# A nanobody against the intracellular proteinase inhibitor BsuPI domain-containing protein

The starting design is a nanobody that rests on its target, an intracellular proteinase inhibitor BsuPI domain-containing protein, mainly through its glycine-rich third hypervariable loop.

Target: MALEGTLDATVSTDGIDDSVTFEFTVTNTDSSAAELQFPDAAKAEFVVEDEGREVWRFSDGRMFAQVVSSERLAPDESATYEAEWSDPQPGEFTVAAELRAREMTCEARMSVTVPE

Starting nanobody: QVQLVESGGGLVQPGGSLRLSCAASGFTFSKYAMNWVRQPPGKGLEWVSGISWDGADATYADSVEGRFTIIRDNDKKMVYLQMTSLKTEDTAVYYCAKDAGGGGIGVWDPDSVRSEGQGTQVTVSS

Structure prediction before any mutation:
């Protein structure tokens, strides 16, 4: 099974509700279908770091429904998972996303700049 | 600013029915899944049900599946919880919540729940 991940970020700094929205896209690059099995609603994790120190984590302070689910990805099919970092501090950061499926892994990383 | 106005709660006997309503404003309602969460007396928040952004998928906690139905109306920016076969264990303050996973179901921020709405009391008692 081969899963490839990409991560994108959209920075909104309109001065009222500043945020960064992350999109983590997981694509099945294998020739057979992948079954992604999730033990709860936390299907992906997102972590923001400043020079290796974690400054924000999506799962912190959030609650997740304990609902088992699965998603099927045909060859070349993708799933997208989103998270929002509210009131981000200004700076340059590394963000990492990780798929939280059973028995399968997929990660992506990127740099993001939050302007003053 | 996100605002959620819950209503429709009340006192009802076991086996009875209620329909809760949630009026949403301050965000693009049709972009987000929505959840119902509840706080029983002396306990923390627990998740009840969620519905996808387009209304196509609904999920329920085991304790309410088969008795509760979540419905949304994107034109009116409303979420509803139709409750039937109510039990004393369903007594709680009920809140609606914008899903924190951006189109997912079953993720919420407990600090935002009470600041975005005041909830509606459901009391199931003989």
């Amino acid at each position: 099974m081969a899963l490839e991940g990409t991560l994108d970020a959209t920075v909104s700094t309109d001065g009222i509700d500043d945020s960064v929205t992350f999109e983590f896209t997981v694509t099945n690059t294998d020739s057979s279908a992948a079954e992604l099995q999730f033990p709860d609603a936390a299907k992906a994790e997102f972590v923001v770091e400043d020079e290796g120190r974690e400054v924000w984590r999506f799962s912190d302070g959030r609650m997740f429904a304990q609902v088992v689910s699965s998603e099927r990805l045909a060859p070349d099919e993708s799933a997208t998972y989103e998270a929002e970092w509210s009131d981000p501090q200004p700076g340059e950061f590394t963000v990492a996303a990780e798929l939280r499926a059973r028995e399968m892994t997929c990660e992506a990383r990127m740099s993001v700049t939050v302007p003053e | 600013q996100v605002q959620l106005v819950e209503s429709g709660g009340g006192l009802v006997q076991p086996g009875g029915s209620l329909r809760l309503s949630c009026a949403a404003s301050g965000f693009t309602f049709s972009k987000y899944a929505m959840n119902w969460v509840r706080q029983p007396p002396g306990k923390g928040l627990e998740w009840v049900s969620g519905i996808s952004w387009d209304g196509a998928d609904a999920t329920y906690a085991d304790s309410v599946e088969g008795r509760f139905t979540i419905i949304r109306d994107n034109d009116k920016k409303m979420v509803y919880l139709q409750m039937t076969s109510l039990k004393t264990e369903d007594t709680a303050v009920y809140y609606c919540a914008k899903d924190a996973g951006g189109g997912g179901i079953g993720v919420w921020d407990p600090d935002s729940v009470r600041s975005e709405g005041q909830g509606t009391q459901v009391t199931v008692s003989s």

Residues are numbered sequentially along each chain, not by an antibody scheme. Binder G106 and W108 form backbone-to-backbone hydrogen bonds with target A65 and M63, respectively. Around them, A100 lies against target R62, V107 against target F58, R62 and F64, W108 against target M63 and F64, and P110 against target M63. Framework residue W47 covers target A65 and V67.

All structures and binding outcomes here are computed, not measured. Each mutant alters the best nanobody so far, the incumbent, and is compared with it.

## G to D at position 106, W to A at position 108

Both original residues hydrogen-bond to the target backbone, and W108 also covers target M63 and F64. The predicted effect on binding is strongly unfavorable, and no reliable pose emerges. Crowding at 106 or lost packing at 108 could be responsible.

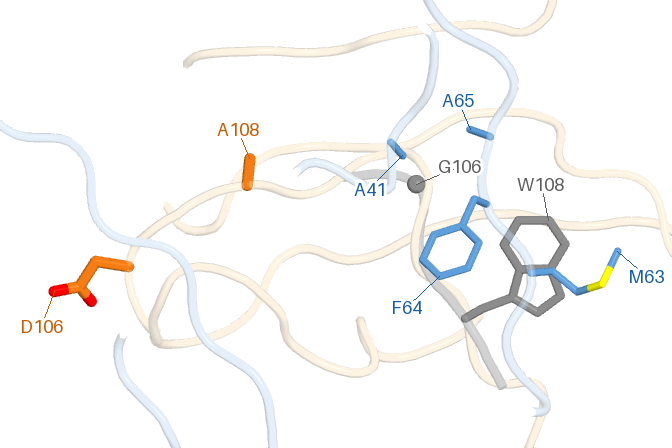
G to D at 106 and W to A at 108 on the earlier pose, with old side chains gray, new ones orange, and target A41, M63, F64 and A65 blue. Only one of the repeated predictions is pictured each time, with dashes for its possible hydrogen bonds; only those that persist from model to model count as bonds in the text.

## D to G at position 111

D111 has no consistent target contact. In this mutant, the binder's modelled hold is about the same. Glycine finds no partner either, and the starting design stays.

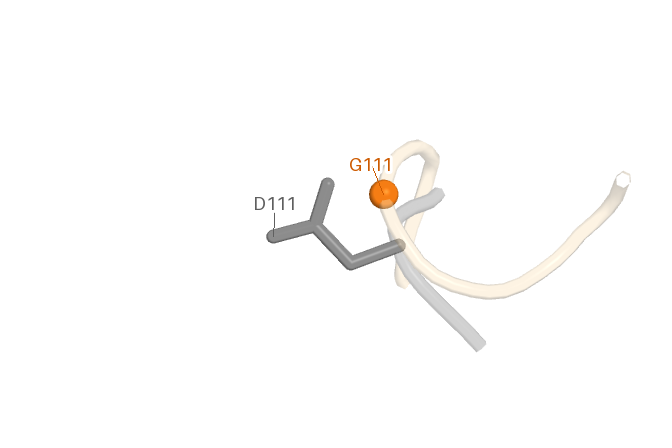
D to G at 111, with no target residue close enough to draw.

## G to W at position 106, D to Q at position 109

G106 bonds to target A65, while D109 grazes target G61. Following these mutations, predicted binding is greatly reduced. The mutant cannot be placed with confidence, perhaps because an indole does not fit where the backbones meet.

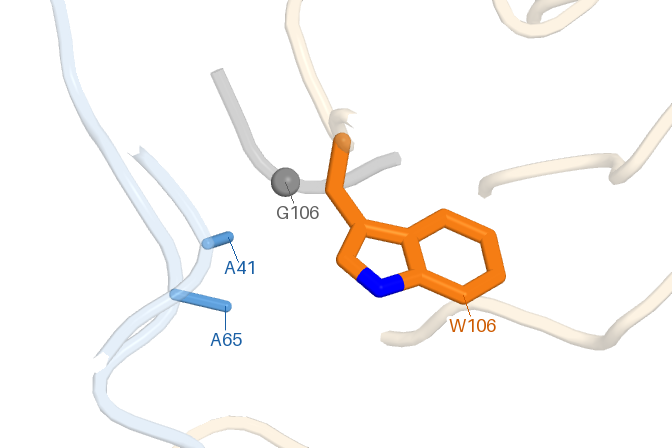
G to W at 106, beside target A41 and A65.

## W to V at position 108

W108 bonds to target M63 and lies against both it and F64. The computed effect is favorable, and this mutant becomes the incumbent. Valine keeps the bond and packing at target M63 but gives up F64, while V107 leaves target R62. The contacts do not explain the gain, though a β-branched residue may favor an extended backbone suited to pairing.

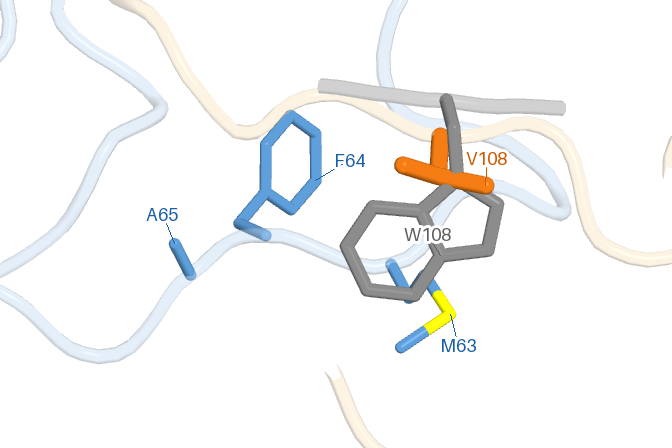
W to V at 108, with target M63, F64 and A65.

## G to K at position 102

G102 shares a backbone hydrogen bond with target E82, on a strand. With lysine, the predicted hold is weaker. K102 rests against E82 without that bond, and A100 leaves target R62, suggesting that the loop shifts.

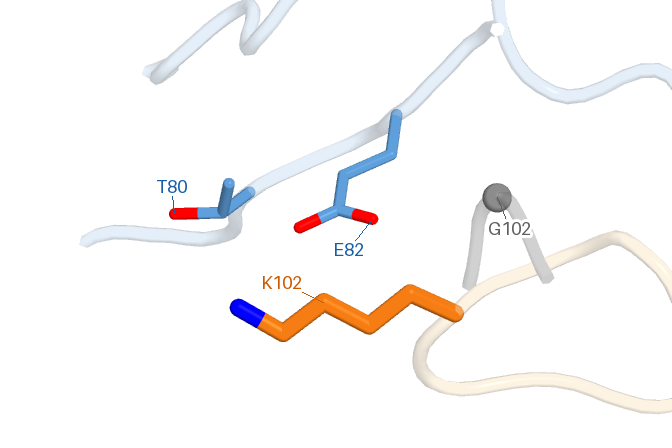
G to K at 102 on the new pose, with target T80 and E82.

## G to Y at position 106

G106 pairs with the backbone of target A65. After this single mutation, modelled binding falls sharply, and the pose is uncertain. Together with the aspartate and tryptophan mutants, this suggests a need for glycine's small size or backbone freedom.

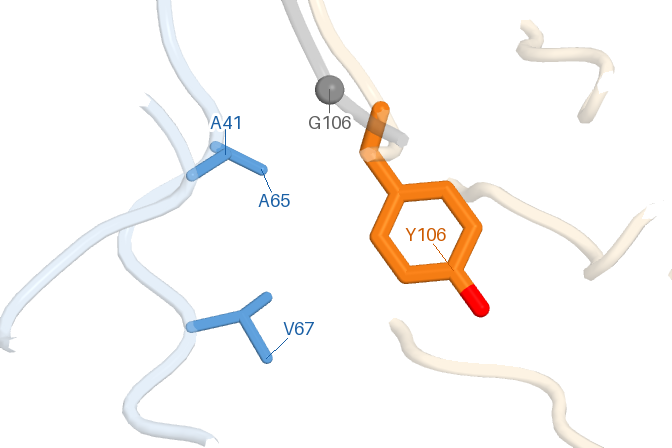
G to Y at 106, with target A41, A65 and V67.

## G to R at position 103, D to Q at position 109

G103 skims target K43, Y81 and E82, and D109 skims target G61 and R62. The expected effect on binding is unfavorable. Q109 keeps its light contacts, but R103 finds no steady partner. G102 loses its bond to target E82 and V107 leaves target A41, so the pair probably disturbs the loop's shape.

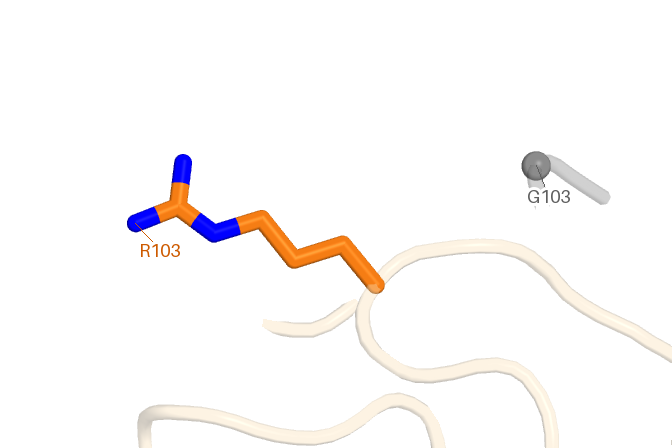
G to R at 103 on the new pose, with no target residue within drawing range.

## G to V at position 104, V to L at position 107

G104 brushes target A41 and K43, while V107 nestles among target A41, F58 and F64. The mutant's computed hold is much weaker. No dependable pose is found, and either larger side chain might overfill its space.

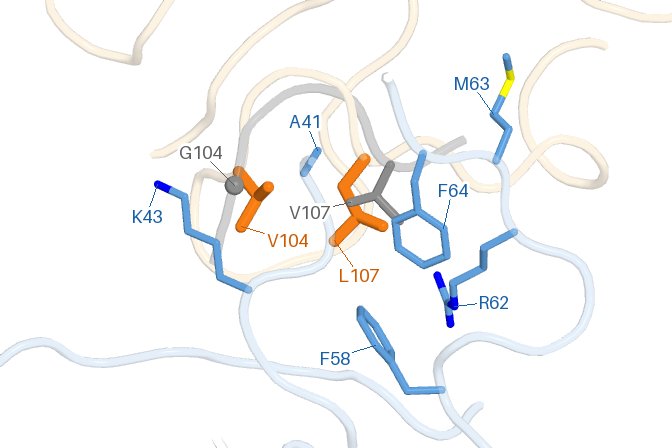
G to V at 104 and V to L at 107, near target A41, K43, F58 and F64.

## A to Q at position 100, V to W at position 107

A100 meets target R62, and V107 meets target A41, F58 and F64. With both replaced, predicted binding is greatly reduced. The placement is again uncertain, consistent with limited room at 107, although that position is not changed alone.

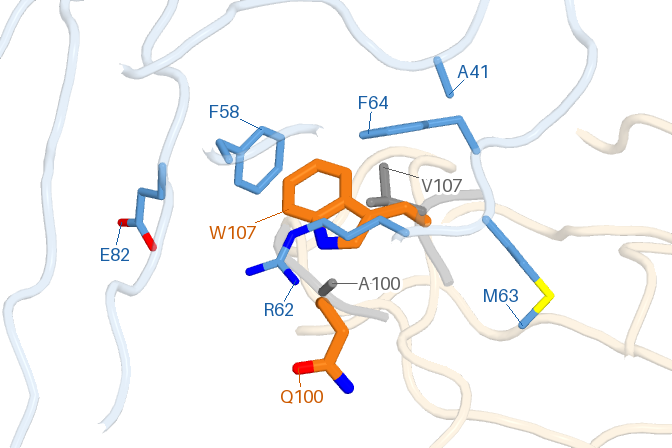
A to Q at 100 and V to W at 107, near target A41, F58, R62 and F64.

## A to T at position 58

Binder A58 makes no lasting contact with the target. The modelled effect is essentially null. Threonine makes none either and is not carried forward.

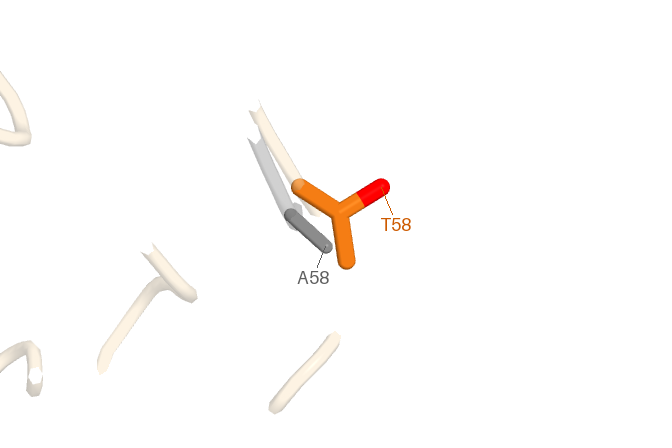
A to T at 58, with no target residue near enough to show.

## G to Y at position 101

G101 lightly touches target F58 and E82. In this mutant, the expected hold is weaker. No pose can be trusted, but a large, rigid ring may be hard to accommodate here.

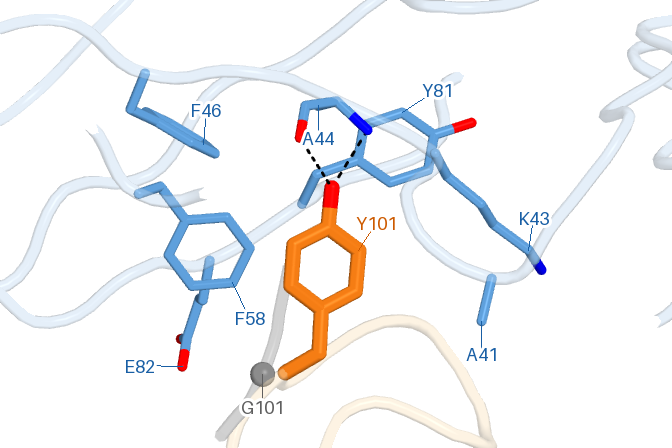
G to Y at 101, near target A44, F46, F58, Y81 and E82.

## G to L at position 101, G to K at position 102

G101 only grazes target F58 and E82, while G102 bonds to the backbone of E82. Following these mutations, predicted binding is greatly enhanced, and both enter the incumbent. L101 and A100 now press on target F58. K102 keeps the backbone bond, lies along target E82 and forms a salt bridge with it.

Since lysine alone is unfavorable, leucine makes the difference in this setting. Its nonpolar contact probably seats the loop so that lysine can engage the glutamate without breaking the backbone bond.

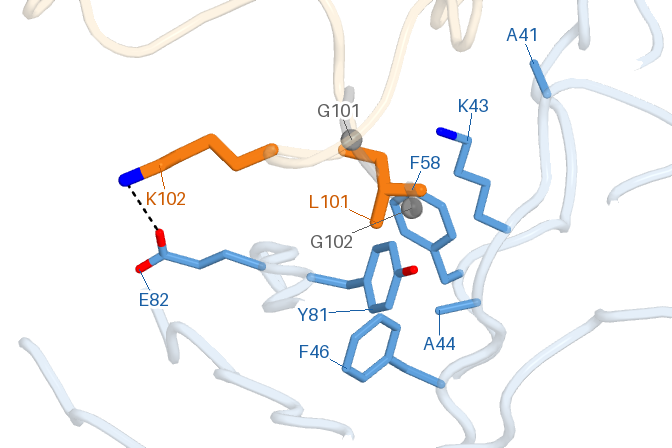
G to L at 101 and G to K at 102 on the new pose, near target F46, F58, Y81 and E82.

## L to G at position 101, V to W at position 108

L101 rests on target F58, and V108 bonds to and lies against target M63. The computed effect of reverting both is strongly unfavorable. W108 regains target F64, and V107 trades target A41 for R62. However, packing on target F58 by positions 100 and 101 fades, and K102 loses its backbone bond, supporting the idea that leucine seats the loop.

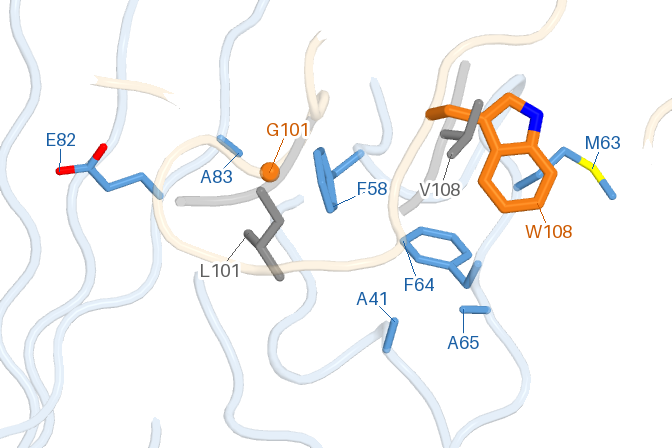
L to G at 101 and V to W at 108, near target F58, M63, F64 and E82.

## G to S at position 104, S to E at position 112

G104 just reaches target K43, and S112 has no regular partner. This mutant's predicted hold is stronger, and it becomes the incumbent. S104 hydrogen-bonds to the backbone of target A41 and lies against K43, while E112 makes no steady contact. Serine is the likelier contributor, but neither mutation is tested alone.

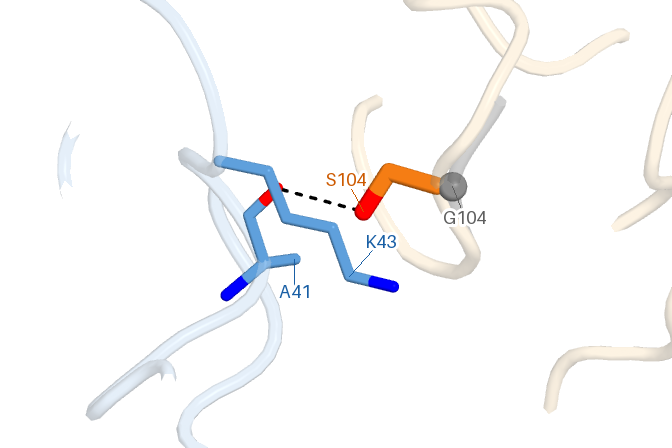
G to S at 104, with target A41 and K43.

## L to F at position 101, S to T at position 104

L101 contacts target F58, and S104 engages target A41 and K43. After these mutations, modelled binding is much reduced. F101 reaches target A44, F46, F58, Y81 and E82, yet T104 lacks the bond to A41, K102 loses its backbone bond, and A100 leaves target R62. Broader packing apparently fails to repay the lost hydrogen bonds.

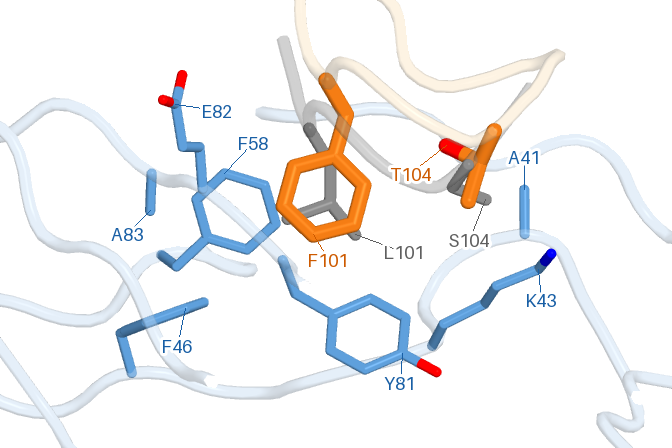
L to F at 101 and S to T at 104, near target A41, K43, F46, F58 and E82.

## K to Y at position 102, S to Y at position 104

K102 and S104 hydrogen-bond to the target backbone at E82 and A41, respectively. The predicted effect is strongly unfavorable. Y102 scarcely meets target E82, and Y104 lies on target Y81. L101 gains contact with E82, but both hydrogen bonds vanish, and target R62 loses its packing with A100 and a salt bridge with D109. The rings probably displace the loop.

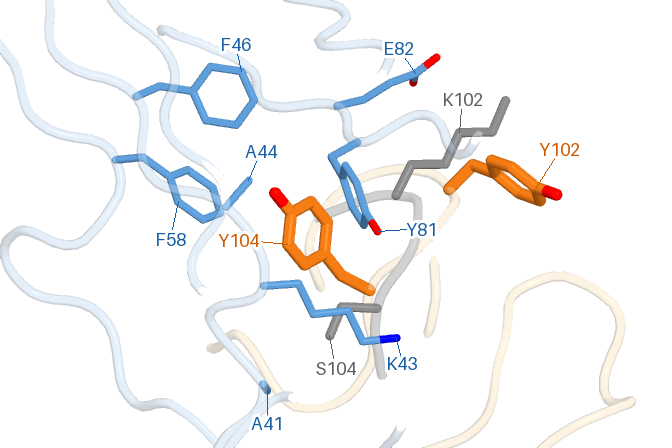
K to Y at 102 and S to Y at 104, near target A41, K43, Y81 and E82.

## L to G at position 101, V to W at position 108, with S104 and E112 present

L101 sits on target F58, and V108 bonds to target M63. In this mutant, the computed hold is much weaker. W108 packs against target M63 and V107 gains target R62, but G101 leaves F58. Also lost are the K102 backbone bond, the D109 salt bridge and the contact of binder L45 with target M63. S104 and E112 appear unable to compensate.

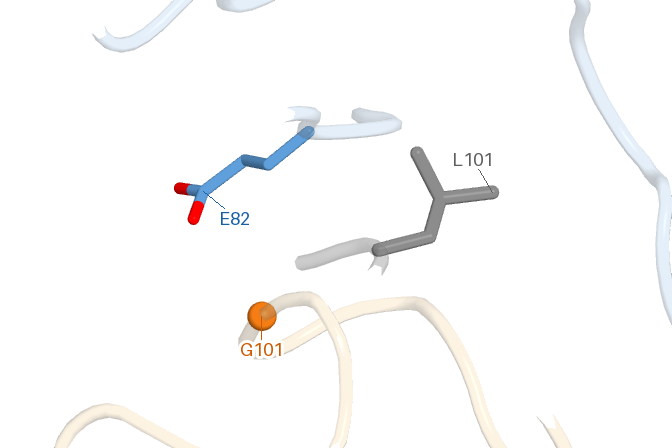
L to G at 101 on the new pose, with target E82.

## The final design and what the target wants

The best design carries L101, K102, S104, V108 and E112. It is predicted to bind far better than the start, with a confidently modelled interface.

Final nanobody: QVQLVESGGGLVQPGGSLRLSCAASGFTFSKYAMNWVRQPPGKGLEWVSGISWDGADATYADSVEGRFTIIRDNDKKMVYLQMTSLKTEDTAVYYCAKDALKGSIGVVDPDEVRSEGQGTQVTVSS

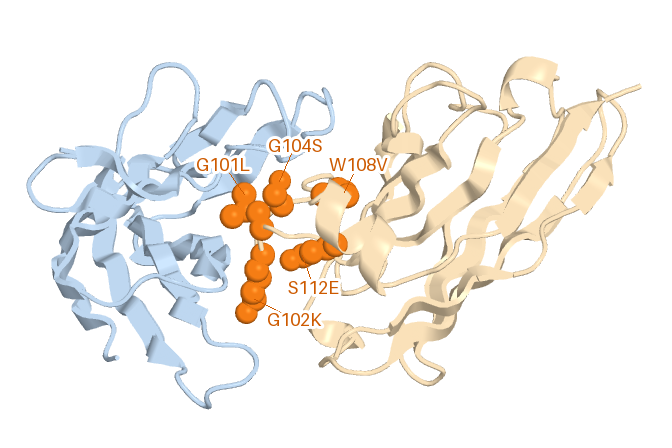
The whole final complex, with the target pale blue, the binder pale orange and mutated side chains as orange spheres.

The predictions favor a loop that hydrogen-bonds to the target's backbone. Binder positions 102, 106 and 108 pair through their own backbones with target E82, A65 and M63, and a small serine at 104 reaches target A41. Glycine is preferred at 106 and valine over tryptophan at 108, while lysine at 102 fares well alongside leucine at 101.

Modest nonpolar side chains supply much of the packing: A100, L101 and V107 gather on target F58, with V107 also meeting target A41 and F64. In the final model, L45 and P110 flank target M63, W47 and T59 cover target V67, and D109 forms a salt bridge with target R62, though none of these supporting contacts is tested alone.

The predictions disfavor replacing G106, placing glycine or an aromatic ring at 101, and combinations that enlarge 103 or 107 or go beyond serine at 104. Extra contact is not expected to help when it costs the hydrogen bonds to the target's backbone.